Changes to a nanobody against a Veillonella DUF3343 protein

The target was a DUF3343 domain-containing protein from Veillonella, possibly a single domain of it.

Target sequence: YYKSVRYYGFYCRRKFSEIIMDIVILFTSYYFADKTDKILTKEGLDFKLIPVPTEISDACGLAIRIKPELLTSVQQIMEENRISSSHIYYYEKGKKPILYK

Starting nanobody, numbered sequentially along the chain: EVKLVESGGGLVQPGGSLRLSCAASGSISGFYRVGWYRQTPGKQRDLVADIRSNGKTEYGDSVKGRFTISRDNTKNTVYLQMNSLKPEDTAVYYCYGKYSLRLEYWGQGTQVTVSS

The two are predicted to dock like this:
Amino acid sequence: YYKSVRYYGFYCRRKFSEIIMDIVILFTSYYFADKTDKILTKEGLDFKLIPVPTEISDACGLAIRIKPELLTSVQQIMEENRISSSHIYYYEKGKKPILYK
Amino acid sequence: EVKLVESGGGLVQPGGSLRLSCAASGSISGFYRVGWYRQTPGKQRDLVADIRSNGKTEYGDSVKGRFTISRDNTKNTVYLQMNSLKPEDTAVYYCYGKYSLRLEYWGQGTQVTVSS
């Protein structure tokens, strides 16, 4: 990498983790967003229900934000409950989102 | 094909302490819920403690205040600190991890025996 690794010598791991994007999952309906929120809350997953970030879309809607390591678990829970998503993005505030699918 | 391996069980006198460890062959951070159950012969498994990805913990009523669960995602391990052990705590202790509502993985169990 570039020079920033040297400047972060004592906690270079922390600086690399700051560039790791979260996952934002969009839903096909408010019903599915609400259902997902209730299930994940009951089960104690680490997530946030958020408005769809403006970097992704300026349309009204709800999404969930999770750490990448929980993506497969959340997708499996959604499949078990027949919840469909519309799109999934890698997301960081203020940066162009990257479509996951 | 995630494997969970318990360690730290054994024989201890009443009032003593043990620390159980559970190591995962895959990343433990991918489980949204990890913890411990125990079973005595002829009975169903009872919740001892678990810890969820949001950091919240749950304890069985009979162990609350005596046992402490923790997780270390960097070491890929979950721990159970057992203090003030009683003969009633004698059981096989199983580590478990929940990957989804229907998908869970169990260790082979470790025997804890509390006897004078």
């Amino acid at each position: 990498y570039y020079k920033s690794v040297r400047y972060y010598g004592f906690y270079c791991r922390r600086k690399f983790s700051e560039i790791i994007m979260d996952i934002v999952i969009l839903f096909t309906s408010y019903y599915f967003a609400d259902k997902t929120d209730k299930i994940l809350t009951k089960e104690g997953l680490d997530f946030k229900l958020i408005p769809v970030p403006t970097e992704i879309s300026d349309a009204c809607g709800l999404a969930i934000r999770i750490k990448p390591e929980l993506l497969t678990s959340v997708q499996q829970i959604m499949e078990e409950n027949r919840i469909s998503s519309s799109h999934i993005y890698y997301y960081e505030k203020g940066k162009k989102p990257i479509l996951y699918k | 094909e995630v494997k969970l391996v318990e360690s730290g069980g054994g024989l201890v006198q009443p009032g003593g302490s043990l620390r159980l460890s559970c190591a995962a062959s895959g990343s433990i951070s991918g489980f949204y819920r990890v913890g411990w159950y125990r079973q005595t012969p002829g009975k169903q498994r009872d919740l001892v403690a678990d810890i969820r990805s949001n950091g919240k913990t749950e304890y069985g009523d009979s162990v609350k205040g005596r046992f402490t669960i923790s997780r270390d995602n960097t070491k890929n391990t979950v721990y159970l600190q057992m203090n003030s052990l009683k003969p009633e705590d004698t059981a096989v202790y199983y580590c478990y991890g929940k990957y989804s509502l229907r998908l869970e993985y169990w260790g082979q169990g470790t025997q804890v025996t509390v006897s004078s």

Nothing was assayed; all structures and effects on binding were a model's predictions.

1. Changing binder arginine 102 to glycine gave a mutant predicted to bind less tightly than its parent, the starting design. In CDR3, Arg102 had rested against target Glu80 and hydrogen-bonded to it through the backbone. The mutant could not be placed reliably, perhaps because glycine removed that packing and loosened the loop. Arginine stayed.

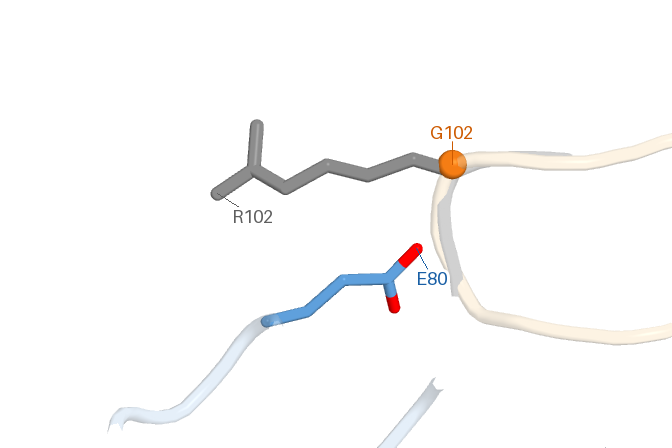
Arginine 102 to glycine beside target Glu80, with the old side chain gray, the new one orange and target residues blue. Throughout, dashed lines are the polar contacts of just the one model drawn; the text goes by what most predictions agree on, which may be fewer bonds.

2. Glycine 30 to aspartate, serine 53 to aspartate, tyrosine 99 to arginine and arginine 102 to methionine together seemed to hurt predicted binding badly. The old residues had met target Asp46, Leu70, Thr72, Ser73 and Glu80; the mutant had no dependable pose. New carboxylates near target Asp46 and Glu69 may have been repelled, but no change was isolated. None was kept.

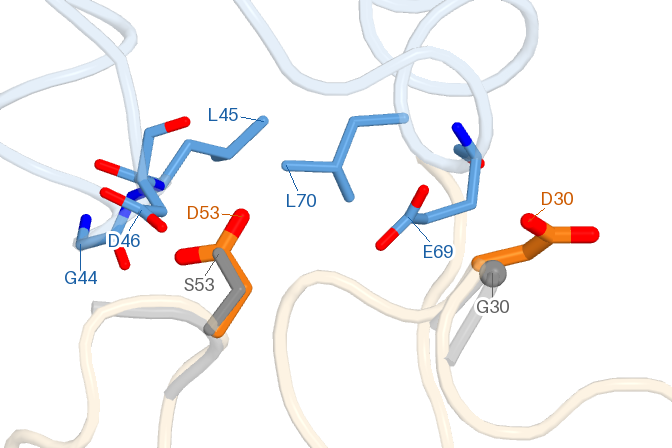
Serine 53 to aspartate and glycine 30 to aspartate, laid onto the parent's pose near target Asp46, Glu69 and Leu70.

3. For tyrosine 99 to leucine, the modelled interface bound better. Both residues lay against target Thr72 and made a backbone hydrogen bond to target Ser73, so the contacts did not explain the gain. A smaller aliphatic side chain may have suited the helix surface better. This mutant became the parent.

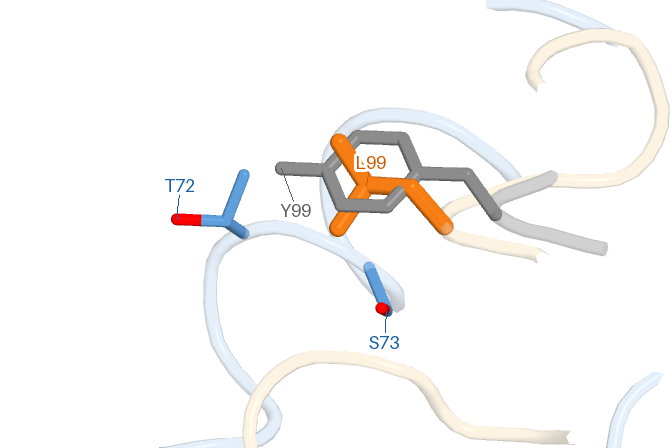
Tyrosine 99 to leucine beside target Thr72 and Ser73.

4. Binding was assessed for leucine 103 to threonine and computed to be stronger than the parent's. Either residue only grazed target Gln76 and Glu80, but binder Leu99 gained packing against Gln76. The benefit may therefore have been indirect, through a resettling of CDR3. Thr103 was carried forward.

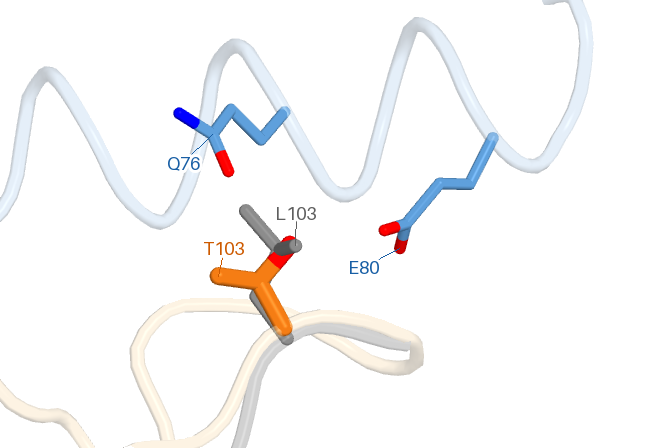
Leucine 103 to threonine near target Gln76 and Glu80.

5. The serine 100 to histidine mutant was predicted to bind far less tightly than the parent. Binder Ser100 had hydrogen-bonded to target Gln76 and Glu80, sitting close against the former. Histidine yielded no trustworthy pose, suggesting that its ring was too large for the space. Serine stayed.

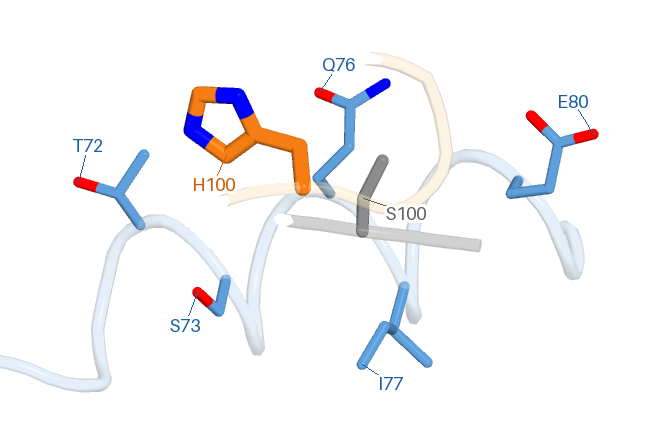
Serine 100 to histidine among target Ser73, Gln76, Ile77 and Glu80.

6. Reverting leucine 99 to tyrosine seemed to hurt modelled binding greatly. The backbone hydrogen bond to target Ser73 survived, but packing against target Thr72 and Gln76 disappeared. With binder Thr103 present, leucine apparently fitted this patch much better than the aromatic ring did, and it was retained.

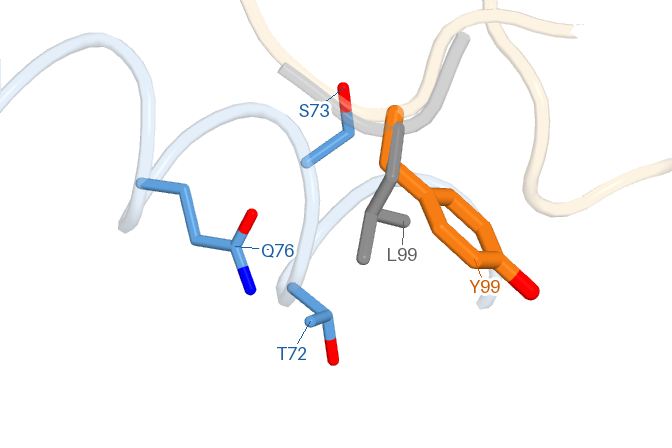
Leucine 99 to tyrosine beside target Thr72, Ser73 and Gln76.

7. For serine 53 to glutamine, the predicted interface bound worse. In CDR2, Ser53 had hydrogen-bonded to the backbone of target Gly44 and Asp46. Glutamine kept contact with target Leu70 but bonded to Glu69 instead. Binder Asn54 lost its hold on target Gly44, and binder Leu99 left target Thr72, although binder Arg33 gained a bond to the backbone of target Glu43. The longer side chain probably pushed CDR2 off the target loop. The change was dropped.

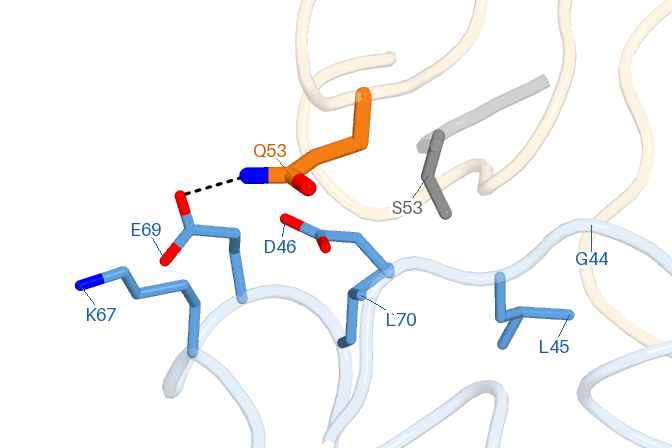
Serine 53 to glutamine near target Gly44, Asp46, Glu69 and Leu70.

8. Serine 29 to leucine, glycine 30 to isoleucine, arginine 33 to lysine and arginine 52 to lysine were assessed together; the mutant was expected to bind more strongly than the parent. Lys33 formed a salt bridge with target Glu43, whereas the parent's Arg33 had no stable contact. Positions 29, 30 and 52 kept their respective contacts with target Glu69, Ser73 and Gly44. No single change could be credited, and all four were carried forward.

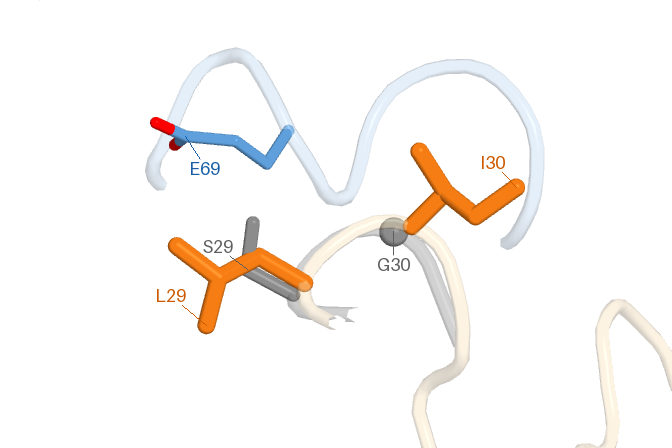
Glycine 30 to isoleucine and serine 29 to leucine beside target Glu69.

9. The mutant combining isoleucine 30 to serine, tyrosine 32 to histidine, serine 53 to glutamine and leucine 99 to phenylalanine was predicted to bind far less tightly. The old residues had hydrogen-bonded to target Glu43, Asp46 and Ser73; the new ones could not be reliably placed. Glutamine at 53 and an aromatic ring at 99 had already fared poorly, making both plausible contributors. The parent stood.

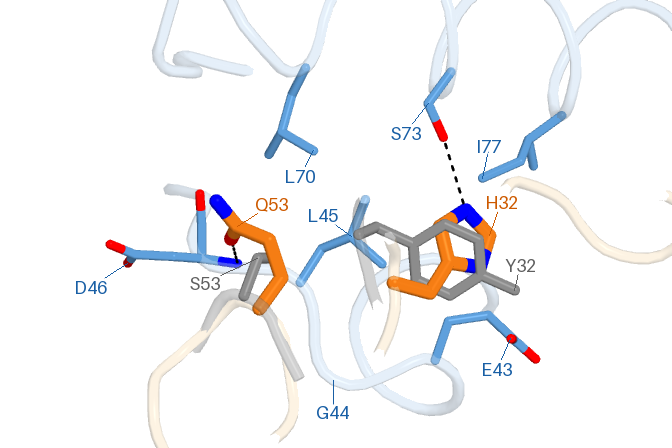
Tyrosine 32 to histidine and serine 53 to glutamine near target Glu43, Leu45, Asp46 and Leu70.

10. Lysine 56 to glutamate seemed neutral for predicted binding. Neither residue touched the target consistently, which probably explained the tolerance of a reversed charge. Binder Lys33 lost its salt bridge to target Glu43, suggesting that this bridge mattered little. The change was not kept.

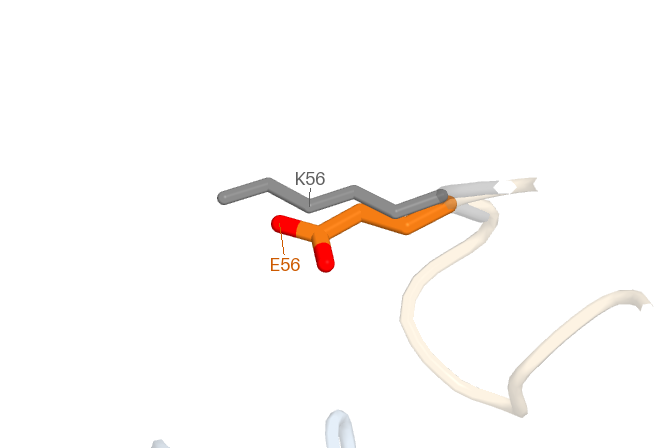
Lysine 56 to glutamate, with no target residue near enough to draw.

11. For leucine 29 to arginine, asparagine 54 to serine, leucine 99 to alanine and arginine 102 to tyrosine together, the modelled interface bound far worse. The old residues had lain against target Glu69, the Gly44 to Asp46 loop, and helix residues Thr72, Gln76 and Glu80. No convincing pose emerged. Shortening positions 54 and 99 may have cost packing, but the effects could not be separated. All were discarded.

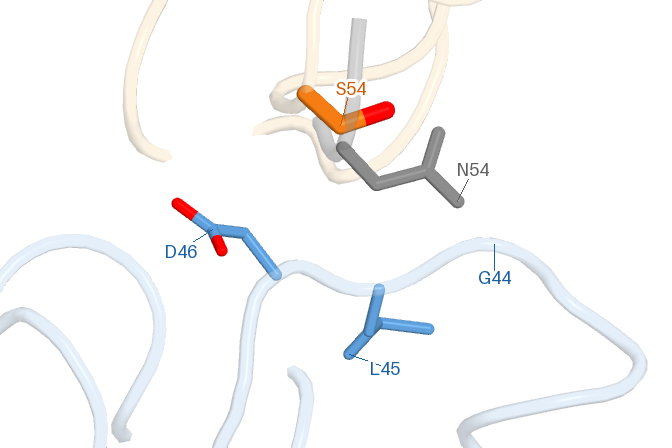
Asparagine 54 to serine, laid onto the parent's pose beside target Gly44, Leu45 and Asp46.

12. Binding was assessed for tyrosine 32 to lysine and computed to be much weaker than the parent's. In CDR1, Tyr32 had hydrogen-bonded to target Glu43 while nestling against Glu43, Leu45 and Ile77. Lysine gave no reliable pose. Although its charge complemented the glutamate, it was probably a poor replacement for a ring on this partly hydrophobic patch. Tyrosine stayed.

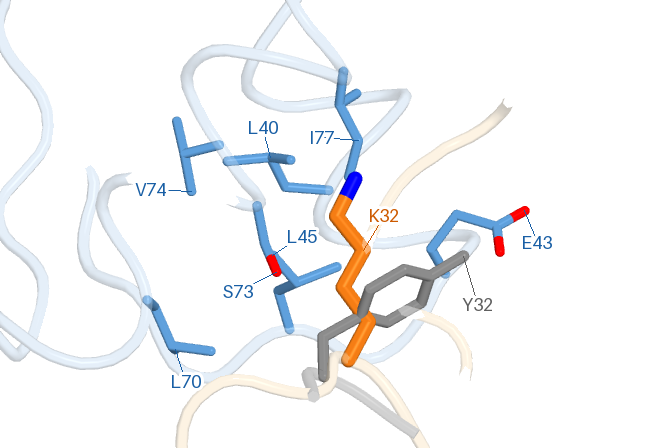
Tyrosine 32 to lysine, laid onto the parent's pose among target Glu43, Leu45 and Ile77.

13. The serine 100 to aspartate mutant was predicted to bind far less tightly. Serine had hydrogen-bonded to target Gln76 and Glu80, whereas aspartate left the pose uncertain. Repulsion from Glu80 was plausible, and together with the histidine result this suggested a need for a small, neutral side chain. The change was dropped.

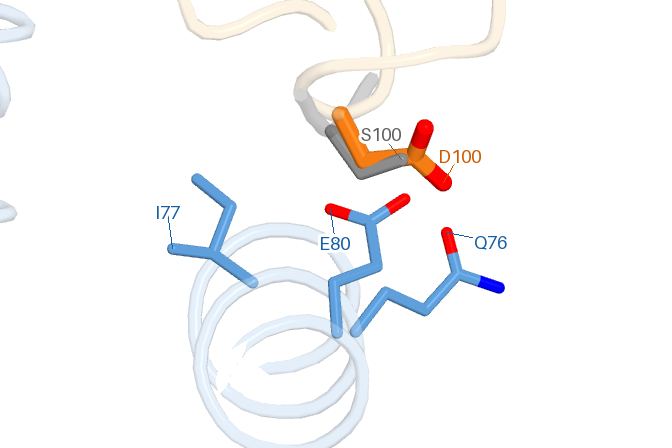
Serine 100 to aspartate beside target Gln76, Ile77 and Glu80.

14. Reverting lysine 52 to arginine seemed neutral for modelled binding. Both long, basic side chains leaned on target Gly44 and appeared interchangeable there. Lysine remained in the parent.

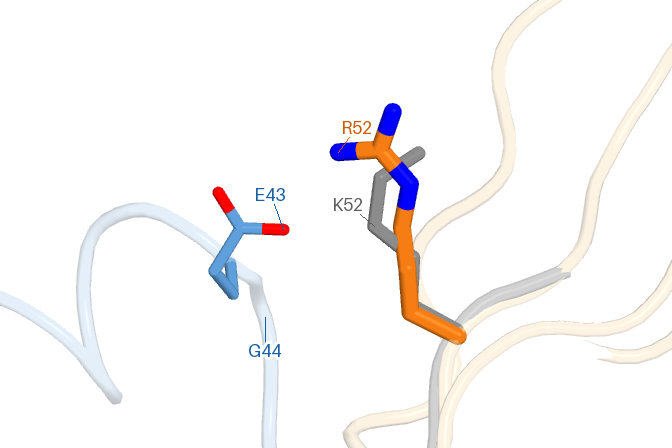
Lysine 52 to arginine near target Glu43 and Gly44.

15. For lysine 33 to arginine, the predicted interface bound about as well as before. The salt bridge to target Glu43 gave way to a glancing contact, again suggesting it was dispensable. The two neutral reversions pointed toward binder Leu29 or Ile30 as the source of mutant 8's gain, though neither was tested alone. Lysine stayed.

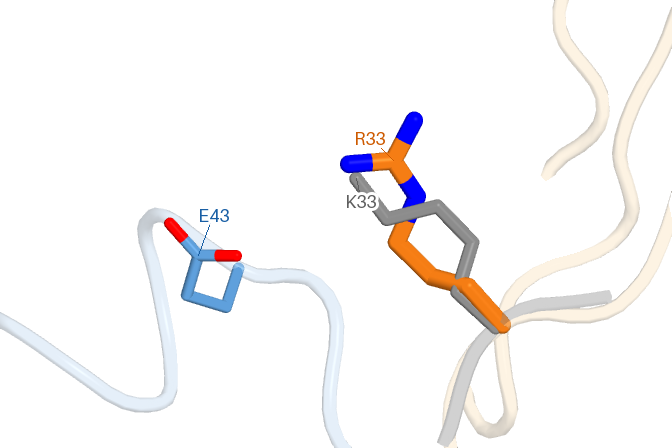
Lysine 33 to arginine beside target Glu43.

16. Tyrosine 32 to histidine was assessed alone; the mutant was expected to bind about as strongly as the parent. Histidine kept the hydrogen bond to target Glu43 and the packing against Leu45, lost packing against Glu43 and Ile77, and added a bond to Ser73. That target serine lost its bond to binder Ile30 but gained contact with binder Leu99. A hydrogen-bonding ring apparently sufficed, so this change alone was unlikely to explain mutant 9. Tyrosine was retained.

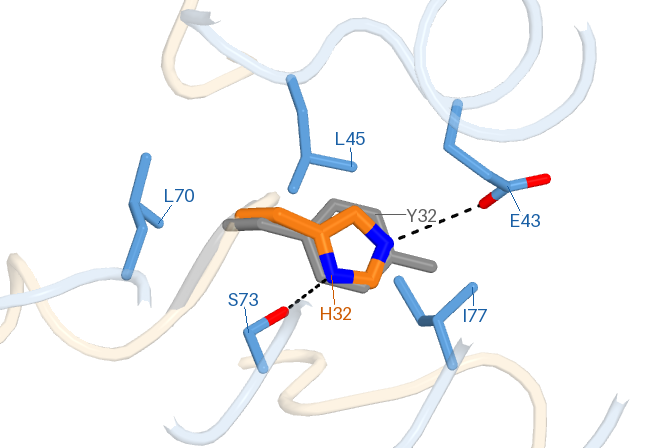
Tyrosine 32 to histidine among target Glu43, Leu45, Ser73 and Ile77.

The best design was mutant 8, which differed from the start by Leu29, Ile30, Lys33, Lys52, Leu99 and Thr103. It had a confidently modelled interface and was predicted to bind far better than the starting nanobody.

Final sequence: EVKLVESGGGLVQPGGSLRLSCAASGSILIFYKVGWYRQTPGKQRDLVADIKSNGKTEYGDSVKGRFTISRDNTKNTVYLQMNSLKPEDTAVYYCYGKLSLRTEYWGQGTQVTVSS

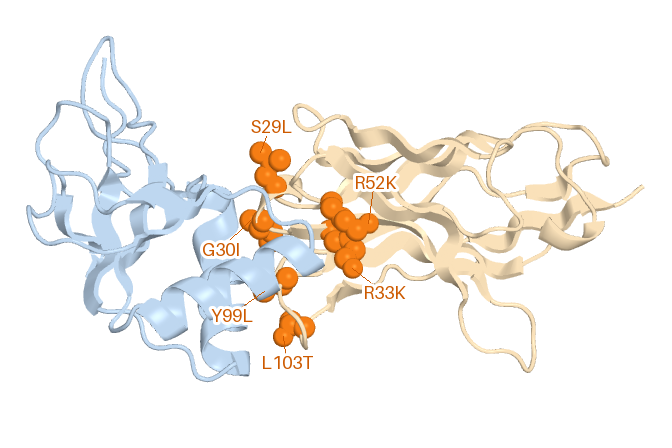
The final complex, with the target pale blue, the binder pale orange and side chains that differ from the start as orange spheres.

The predictions favored a binder fitted closely to the target's acidic helical surface from Glu69 to Glu80 and the neighboring stretch from Glu43 to Asp46. In CDR3, they preferred leucine over tyrosine at 99, against target Thr72 and Gln76, a small hydrogen-bonding serine at 100, arginine at 102 beside target Glu80, and threonine over leucine at 103. Binder Leu101 touched target Glu43, Ile77 and Glu80 but was never varied.

In CDR1, they favored a hydrogen-bonding ring at 32, tyrosine or histidine, and possibly hydrophobic residues at 29 and 30. In CDR2, they favored a short serine at 53, which with Asn54 held the target loop's backbone. Binder positions 33 and 52 accepted lysine or arginine, and 56 accepted either charge. The predictions argued against bulk or negative charge at 100, lysine at 32, glutamine at 53 and glycine at 102.